# Fitting an antibody to an AlpA family protein

The target is an AlpA family phage regulatory protein from Xanthomonadaceae, possibly a single domain of it. The binding site lies mainly on helices and loops near its N-terminus. The binder is an antibody Fv, made of heavy and light variable domains.

Target sequence: MSAAEKLPWQELAMTAEECGQLWGISGEHFLRTYACKPGFPARLTRKPATWKAGEVVAWRDAHRAGHRNEKGAP

Starting design: VH: QVQLVESGGGVVQPGRSLRLSCAASGFTFSSHNMHWVRQTTGKGLEWVAIINSNGDIEYYADSVKGRLTISRDNSKNTLYLQMNSLRVEDTALYYCARSSRKSYESFLTPEIWGQGTMVTVSS VL: DIQMTQSPSTLSASVGDRVTITCRASQSVDSFLAWYQQKPGKAPNLLIYKASTLQSGVPSRFSGSGSGTEFTLTISSLQPDDFATYYCQQLYSYLTFGQGTRVEIK

Folding the sequences together gives this model.
Amino acid sequence: MSAAEKLPWQELAMTAEECGQLWGISGEHFLRTYACKPGFPARLTRKPATWKAGEVVAWRDAHRAGHRNEKGAP
Amino acid sequence: QVQLVESGGGVVQPGRSLRLSCAASGFTFSSHNMHWVRQTTGKGLEWVAIINSNGDIEYYADSVKGRLTISRDNSKNTLYLQMNSLRVEDTALYYCARSSRKSYESFLTPEIWGQGTMVTVSS
Amino acid sequence: DIQMTQSPSTLSASVGDRVTITCRASQSVDSFLAWYQQKPGKAPNLLIYKASTLQSGVPSRFSGSGSGTEFTLTISSLQPDDFATYYCQQLYSYLTFGQGTRVEIK
């Protein structure tokens, strides 16, 4: 098992609004839809709420449209 | 209007120190990651360092690690570059720049630049 | 370390010409690519970010394309204001600029 090299952009904080942009939605919509899902990356800070960019992008990439979370699902 | 003004450049001998400042106005300084970028006629543009918005994460180009230190004072809307153990190859025009926040692919993109302050290291 | 190579290094063109500048990365930078314009005595000005997205206020004759390792900046109809030096920059793994392309009047 090799440790992944952490790139500078991956360590930067994203606000809820910026996270929402990954799905074309508002920060409020992101909070209600994605931030609460089981397995979603933990917050980096609470006030303001932020997340590590690398973690959110990796989570999005693992849950992309066209990738199925379960085989044979509709 | 957004403005970045660098100062503190000058002529120094190799091995000496210099501290650059960048005064920011016209935007919420504490919300943006900030850069130093330098330019020479021979090498063009070279990124030097970035500091995140609250100042707890810093990254440096390999050529300056251990000698140059980026810092910020959000209460004074000021970015700093402490330059120690200066070498002739550090001679450049030093720009302060504000990072983009348009998308995660651009978080490290210097979008707004100052006019630069000249540092000359010669014996 | 990701190296960025621009071509050509210098380009002579006339007003109205279509100009294409290329930028090649030594390894994939995904869409983490920006383009800048710089005029003598001035700071660089951001033109394009995310490989193909126009910065606010930049004329629509500028466009960017590409992903991964090959990128182009195109000026569809060169104007007098466009004679300048252009730089690409990757920001996937730290930050590295290309060496620049100077666009001169023919």

Numbering is sequential along each chain, with no antibody scheme applied, and binder residues are marked heavy or light. Every structure and every effect on binding is computed rather than measured, reflecting how a prediction model judges the interface. Each variant is built on and compared with the current lead, initially the starting design.

## Variant 1

The substitutions are heavy Y59H and Y104L with light F32Y and L91K. Heavy Tyr59 rests on target Pro8 and Glu11. Heavy Tyr104 lies against target Trp9, Leu22, Val57 and Arg60, hydrogen-bonding to the last. Light Phe32 contacts target Trp9, which light Leu91 only grazes.

The variant's predicted grip is far looser than before. No reliable pose emerges, and the blame cannot be divided among the changes.

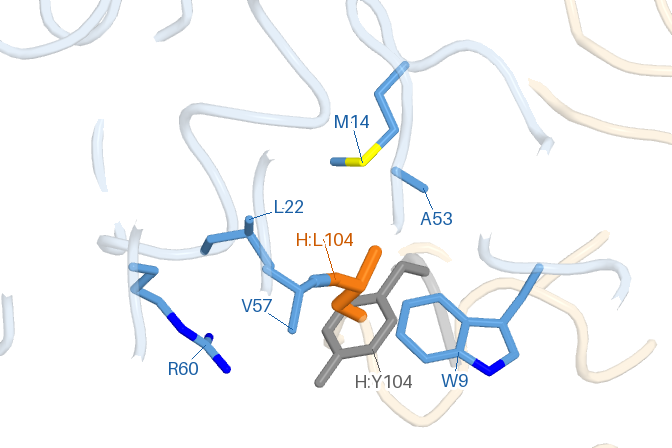
Heavy Y104L near target Trp9, Leu22, Val57 and Arg60, with the old side chain gray, the new one orange and target residues blue. These views use one predicted model apiece and draw its polar contacts as dashes; the text follows the consensus of the predictions, so the two can differ.

## Variant 2

Heavy Y59T alone replaces the CDR-H2 ring lying on target Pro8 and Glu11.

With this substitution, binding is expected to weaken greatly, and the complex cannot be modelled with confidence. Aromatic rings stack well on proline, and threonine is probably too short to cover it.

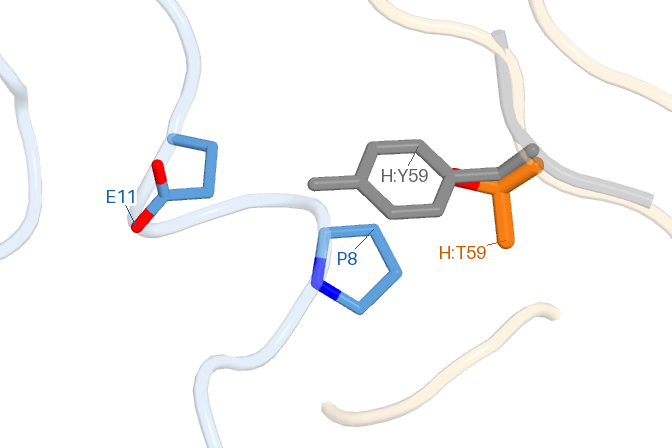
Heavy Y59T laid onto the lead's pose, beside target Pro8 and Glu11.

## Variant 3

Light L91F enlarges a CDR-L3 residue that just brushes target Trp9.

The substitution sharply lowers predicted affinity, leaving no dependable pose. So marginal a contact does not explain the loss, although the ring may crowd neighboring loops.

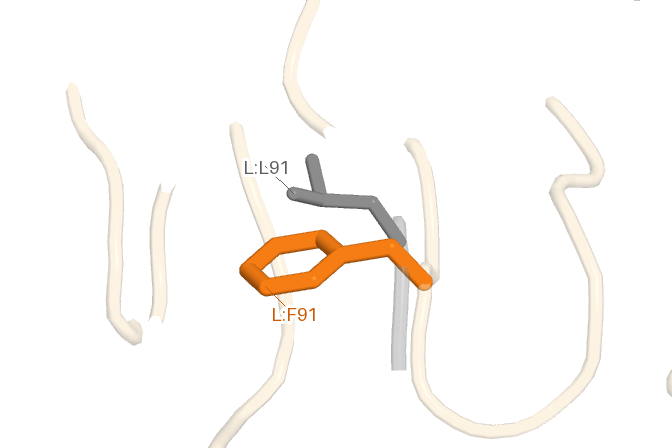
Light L91F, with no target residue close enough to draw.

## Variant 4

Light Y92I replaces a tyrosine that lies against target Leu7 and Trp9 and makes a backbone hydrogen bond to Trp9.

The variant is predicted to bind far worse, and its placement is uncertain. Hydrophobicity alone seems insufficient here: branched isoleucine lacks tyrosine's broad, flat face.

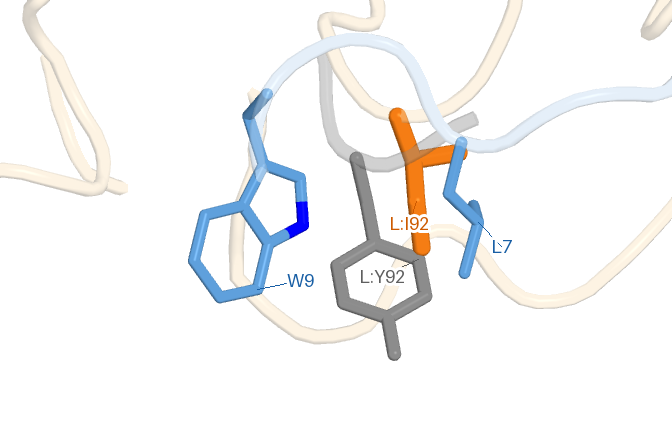
Light Y92I beside target Leu7 and Trp9.

## Variant 5

Heavy R101L and Y104T both alter CDR-H3. Heavy Arg101 forms a salt bridge with target Glu18 and a hydrogen bond to the backbone of target Ala13, while heavy Tyr104 covers the patch around target Leu22.

The modelled grip is much looser, with no convincing pose. Losing the charge, putting a small polar residue on a nonpolar patch, or both could be responsible.

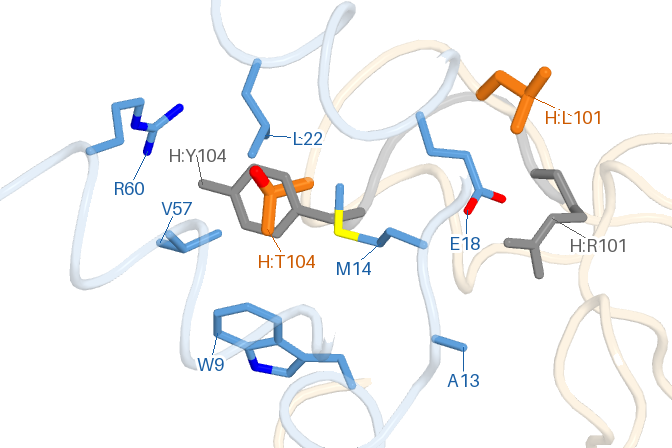
Heavy R101L and Y104T near target Trp9, Ala13, Glu18 and Leu22.

## Variant 6

Heavy N52K, S103R and F107Y accompany light Y94F. Heavy Asn52 grazes target Leu12, and heavy Ser103 has no consistent contact. Heavy Phe107 presses on target Leu12, Met14 and Glu18, and light Tyr94 on target Pro8.

If these are introduced, predicted binding weakens severely. Without a trustworthy pose, the effects of added bulk, added charge and altered hydroxyls cannot be separated.

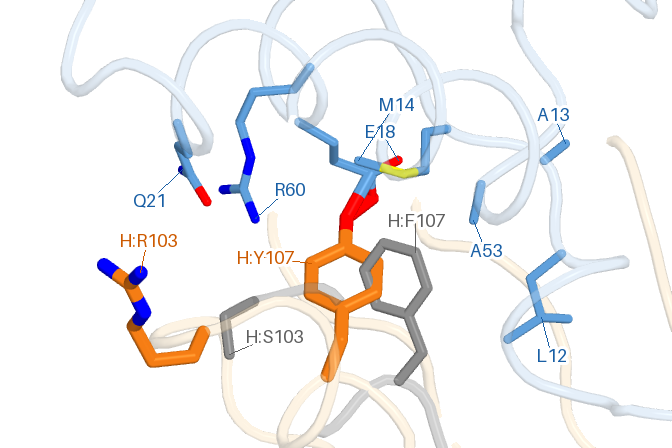
Heavy F107Y and S103R near target Leu12, Met14, Glu18 and Gln21.

## Variant 7

This variant combines heavy N33T, R101K and F107V with light F32H. Heavy Asn33 skims target Leu12, heavy Arg101 pairs with target Glu18, heavy Phe107 covers target Leu12 and Met14, and light Phe32 meets target Trp9.

The set lowers computed affinity steeply and yields no reliable pose. Lysine preserves the charge at heavy 101, but the accompanying changes prevent a verdict on whether it can replace arginine.

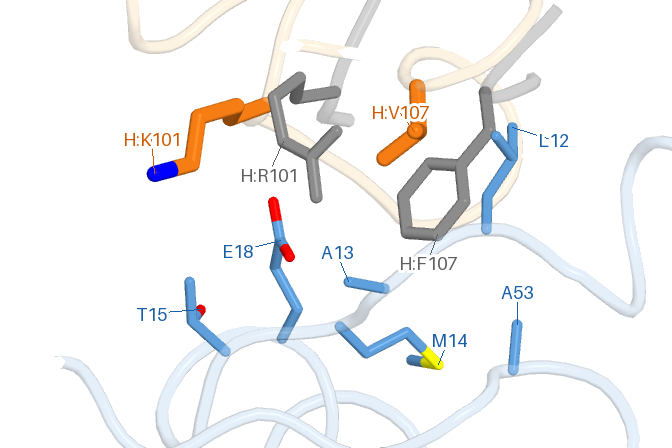
Heavy F107V and R101K laid onto the lead's pose, near target Leu12, Met14 and Glu18.

## Variant 8

Heavy I57V, R101N and L108G join light F32K. Heavy Ile57 lightly touches target Glu11, and heavy Leu108 nestles against target Pro8, Trp9 and Leu12. Heavy Arg101 and light Phe32 hold target Glu18 and Trp9, respectively.

The variant is expected to bind much worse, and its pose is unresolved. It gives up a salt bridge and considerable nonpolar surface together, and either loss might suffice.

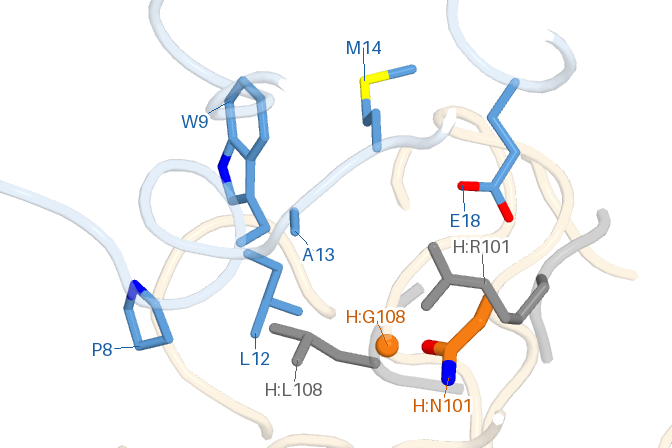
Heavy R101N and L108G laid onto the lead's pose, near target Pro8, Trp9, Leu12 and Glu18.

## Variant 9

Heavy Y104V and F107L exchange CDR-H3 rings for smaller aliphatic side chains. Heavy Tyr104 spans target Trp9, Leu22, Val57 and Arg60, and heavy Phe107 spans target Leu12, Met14 and Glu18.

The predicted grip is tighter than before, making this the current lead. Heavy Val104 gives up target Arg60 but adds Met14, while heavy Leu107 keeps target Leu12 and Met14. Target Glu18 gains packing from heavy Arg101 and a backbone hydrogen bond with heavy Lys102.

Compact side chains may let the loop settle closer, though neither substitution is tested alone. Leucine and threonine at heavy 104, and valine at heavy 107, appeared in poorly rated combinations, so shrinking is no general recipe.

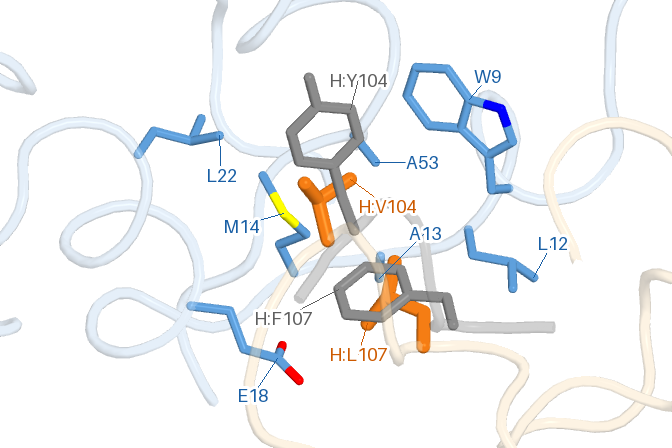
Heavy Y104V and F107L among target Trp9, Leu12, Met14 and Leu22.

## Variant 10

Heavy R101N is paired with light Y92M. Heavy Arg101 engages target Ala13 and Glu18, and light Tyr92 engages target Leu7 and Trp9.

With both introduced, binding is predicted to weaken drastically, and no credible pose remains. Asparagine cannot form the salt bridge, but the missing tyrosine ring could explain the result by itself, as variant 4 suggests.

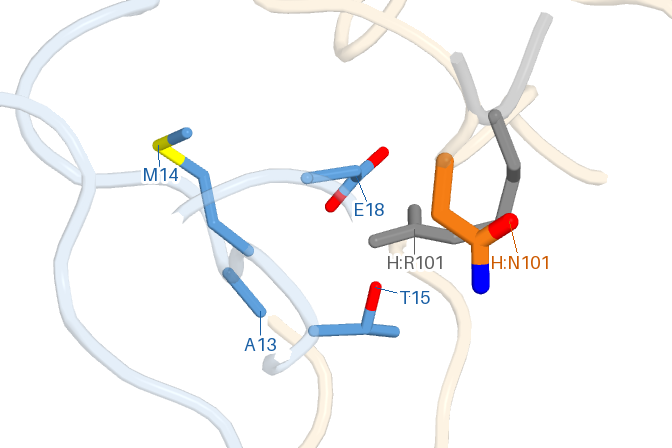
Heavy R101N near target Ala13, Thr15 and Glu18.

## Variant 11

Light L95V shortens a CDR-L3 residue with no persistent target contact.

The substitution raises predicted affinity and is carried into the current lead. Light Val95 also stays off the target, but heavy Leu108 regains its packing on target Pro8. The benefit is presumably indirect, perhaps through the way the loops support one another.

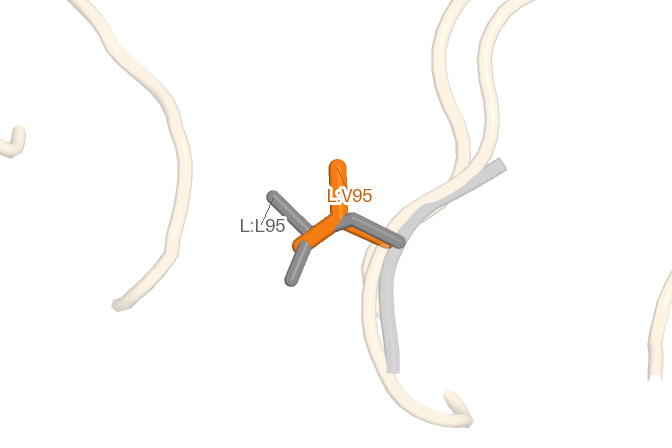
Light L95V, with no target residue within drawing range.

## Variant 12

Heavy N52S, S53K and E58K in CDR-H2 accompany light L91G. Heavy Asn52 and light Leu91 graze target Leu12 and Trp9, respectively. Heavy Ser53 and Glu58 make no lasting contact.

The variant is predicted to bind better and becomes the current lead, with all four substitutions. Heavy Lys53 forms a salt bridge with target Glu18 and hydrogen-bonds to the backbone of target Ala13. The other new residues remain peripheral. Heavy Arg101 gains a hydrogen bond to target Thr15 and a backbone one with Gln21, while heavy Lys102 and light Tyr92 lose their backbone bonds.

Extra positive charge beside an acidic residue is a plausible cause, but no variant isolates it.

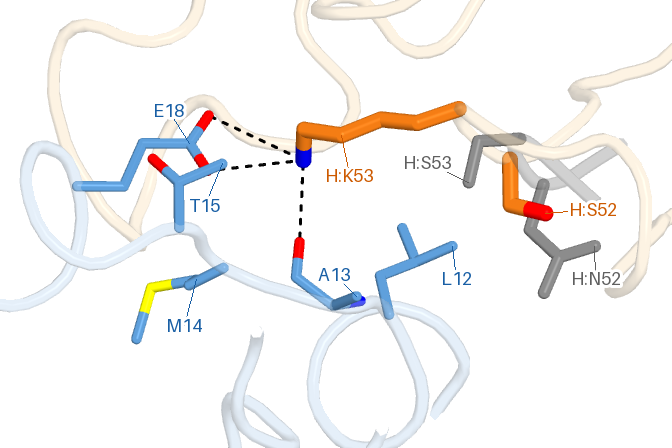
Heavy S53K and N52S near target Leu12, Ala13, Thr15 and Glu18.

## Variant 13

The substitutions are heavy K53W, N54Q, K102H and L108M. Heavy Lys53 holds target Ala13 and Glu18, heavy Asn54 and Lys102 brush target Thr45 and Gln21, respectively, and heavy Leu108 covers target Pro8, Trp9 and Leu12.

The computed grip is about the same, so the lead stands. Heavy Trp53 lies against target Thr45, Pro48 and Thr50, heavy His102 makes a backbone hydrogen bond with target Glu18, and heavy Met108 preserves leucine's contacts. Heavy Arg101 trades its bonds to target Thr15 and Gln21 for one to Ala13, and light Tyr92 recovers its backbone bond. These gains may offset the lost salt bridge.

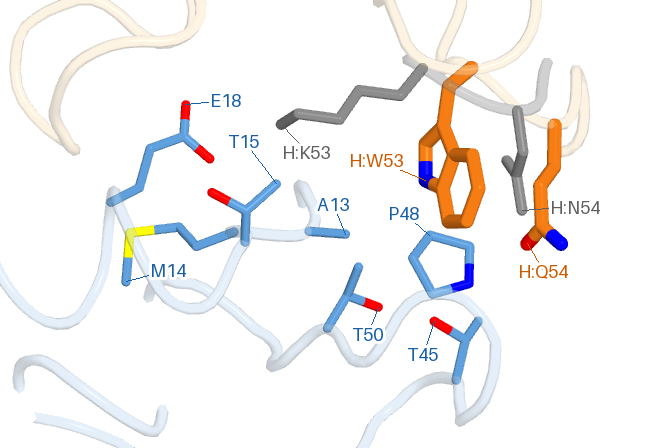
Heavy K53W and N54Q near target Glu18, Thr45, Pro48 and Thr50.

## Variant 14

Heavy K102N and L108W come with light G91A and Y92R. Heavy Lys102 skims target Gln21, while light Gly91 grazes target Trp9. Heavy Leu108 packs against target Pro8, Trp9 and Leu12, and light Tyr92 against target Leu7 and Trp9.

If these are introduced, modelled binding weakens greatly. Heavy Trp108 retains its partners, but light Arg92 touches only target Leu7. Losing the ring against target Trp9 fits the other results at light 92, although crowding by the new tryptophan may contribute.

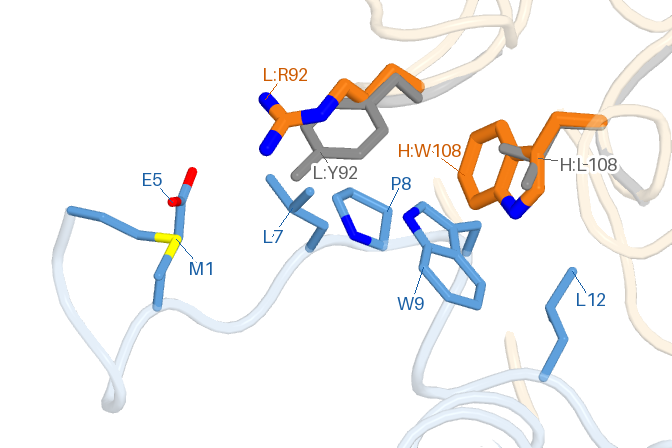
Heavy L108W and light Y92R near target Leu7, Pro8, Trp9 and Leu12.

## Variant 15

Light S93T adds a methyl group to a residue at the fringe of target Leu7 and Pro8.

The substitution leaves predicted affinity essentially unchanged and is not retained. Light Thr93 settles against target Leu7, apparently too small a gain to matter.

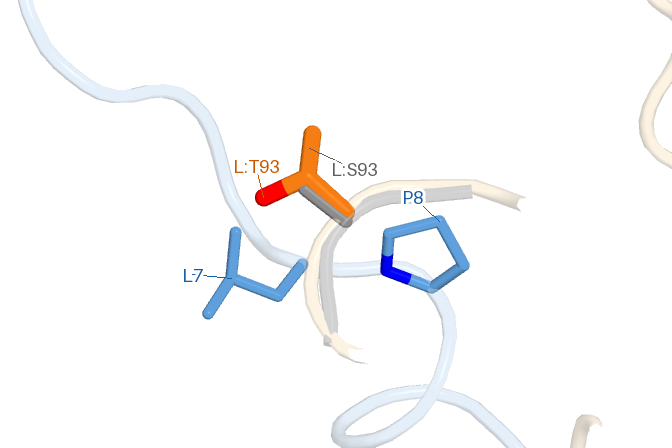
Light S93T beside target Leu7 and Pro8.

## What the target asks of a binder

The best design is variant 12, carrying heavy N52S, S53K, E58K, Y104V and F107L with light L91G and L95V. Its interface is modelled confidently, and it is predicted to bind far better than the starting design.

Final design: VH: QVQLVESGGGVVQPGRSLRLSCAASGFTFSSHNMHWVRQTTGKGLEWVAIISKNGDIKYYADSVKGRLTISRDNSKNTLYLQMNSLRVEDTALYYCARSSRKSVESLLTPEIWGQGTMVTVSS VL: DIQMTQSPSTLSASVGDRVTITCRASQSVDSFLAWYQQKPGKAPNLLIYKASTLQSGVPSRFSGSGSGTEFTLTISSLQPDDFATYYCQQGYSYVTFGQGTRVEIK

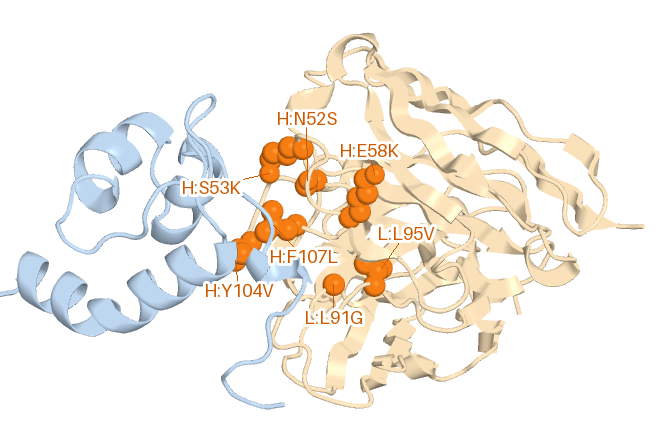
The final complex, with the target pale blue, the binder pale orange and side chains that differ from the start shown as orange spheres.

The predictions favor an aliphatic center ringed by aromatics. Heavy Val104, Leu107 and Leu108 together cover target Pro8, Trp9, Leu12, Met14, Leu22 and Val57, and methionine appears acceptable at heavy 108. Around them, heavy Tyr59 and light Tyr94 meet target Pro8, while light Phe32 and Tyr92 meet target Trp9.

They also favor positive charge at the acidic edge. In the final model, heavy Arg101 forms salt bridges with target Glu17 and Glu18, and heavy Lys53 joins it at Glu18, although tryptophan at heavy 53 is tolerated in one combination. Away from the main contacts, valine is preferred to leucine at light 95.

The clearest things to avoid, each tested alone, are threonine at heavy 59, isoleucine at light 92 and phenylalanine at light 91. Every variant lacking heavy Arg101 or light Phe32 also fares badly, always alongside other substitutions, so the predictions support keeping both, with less certainty.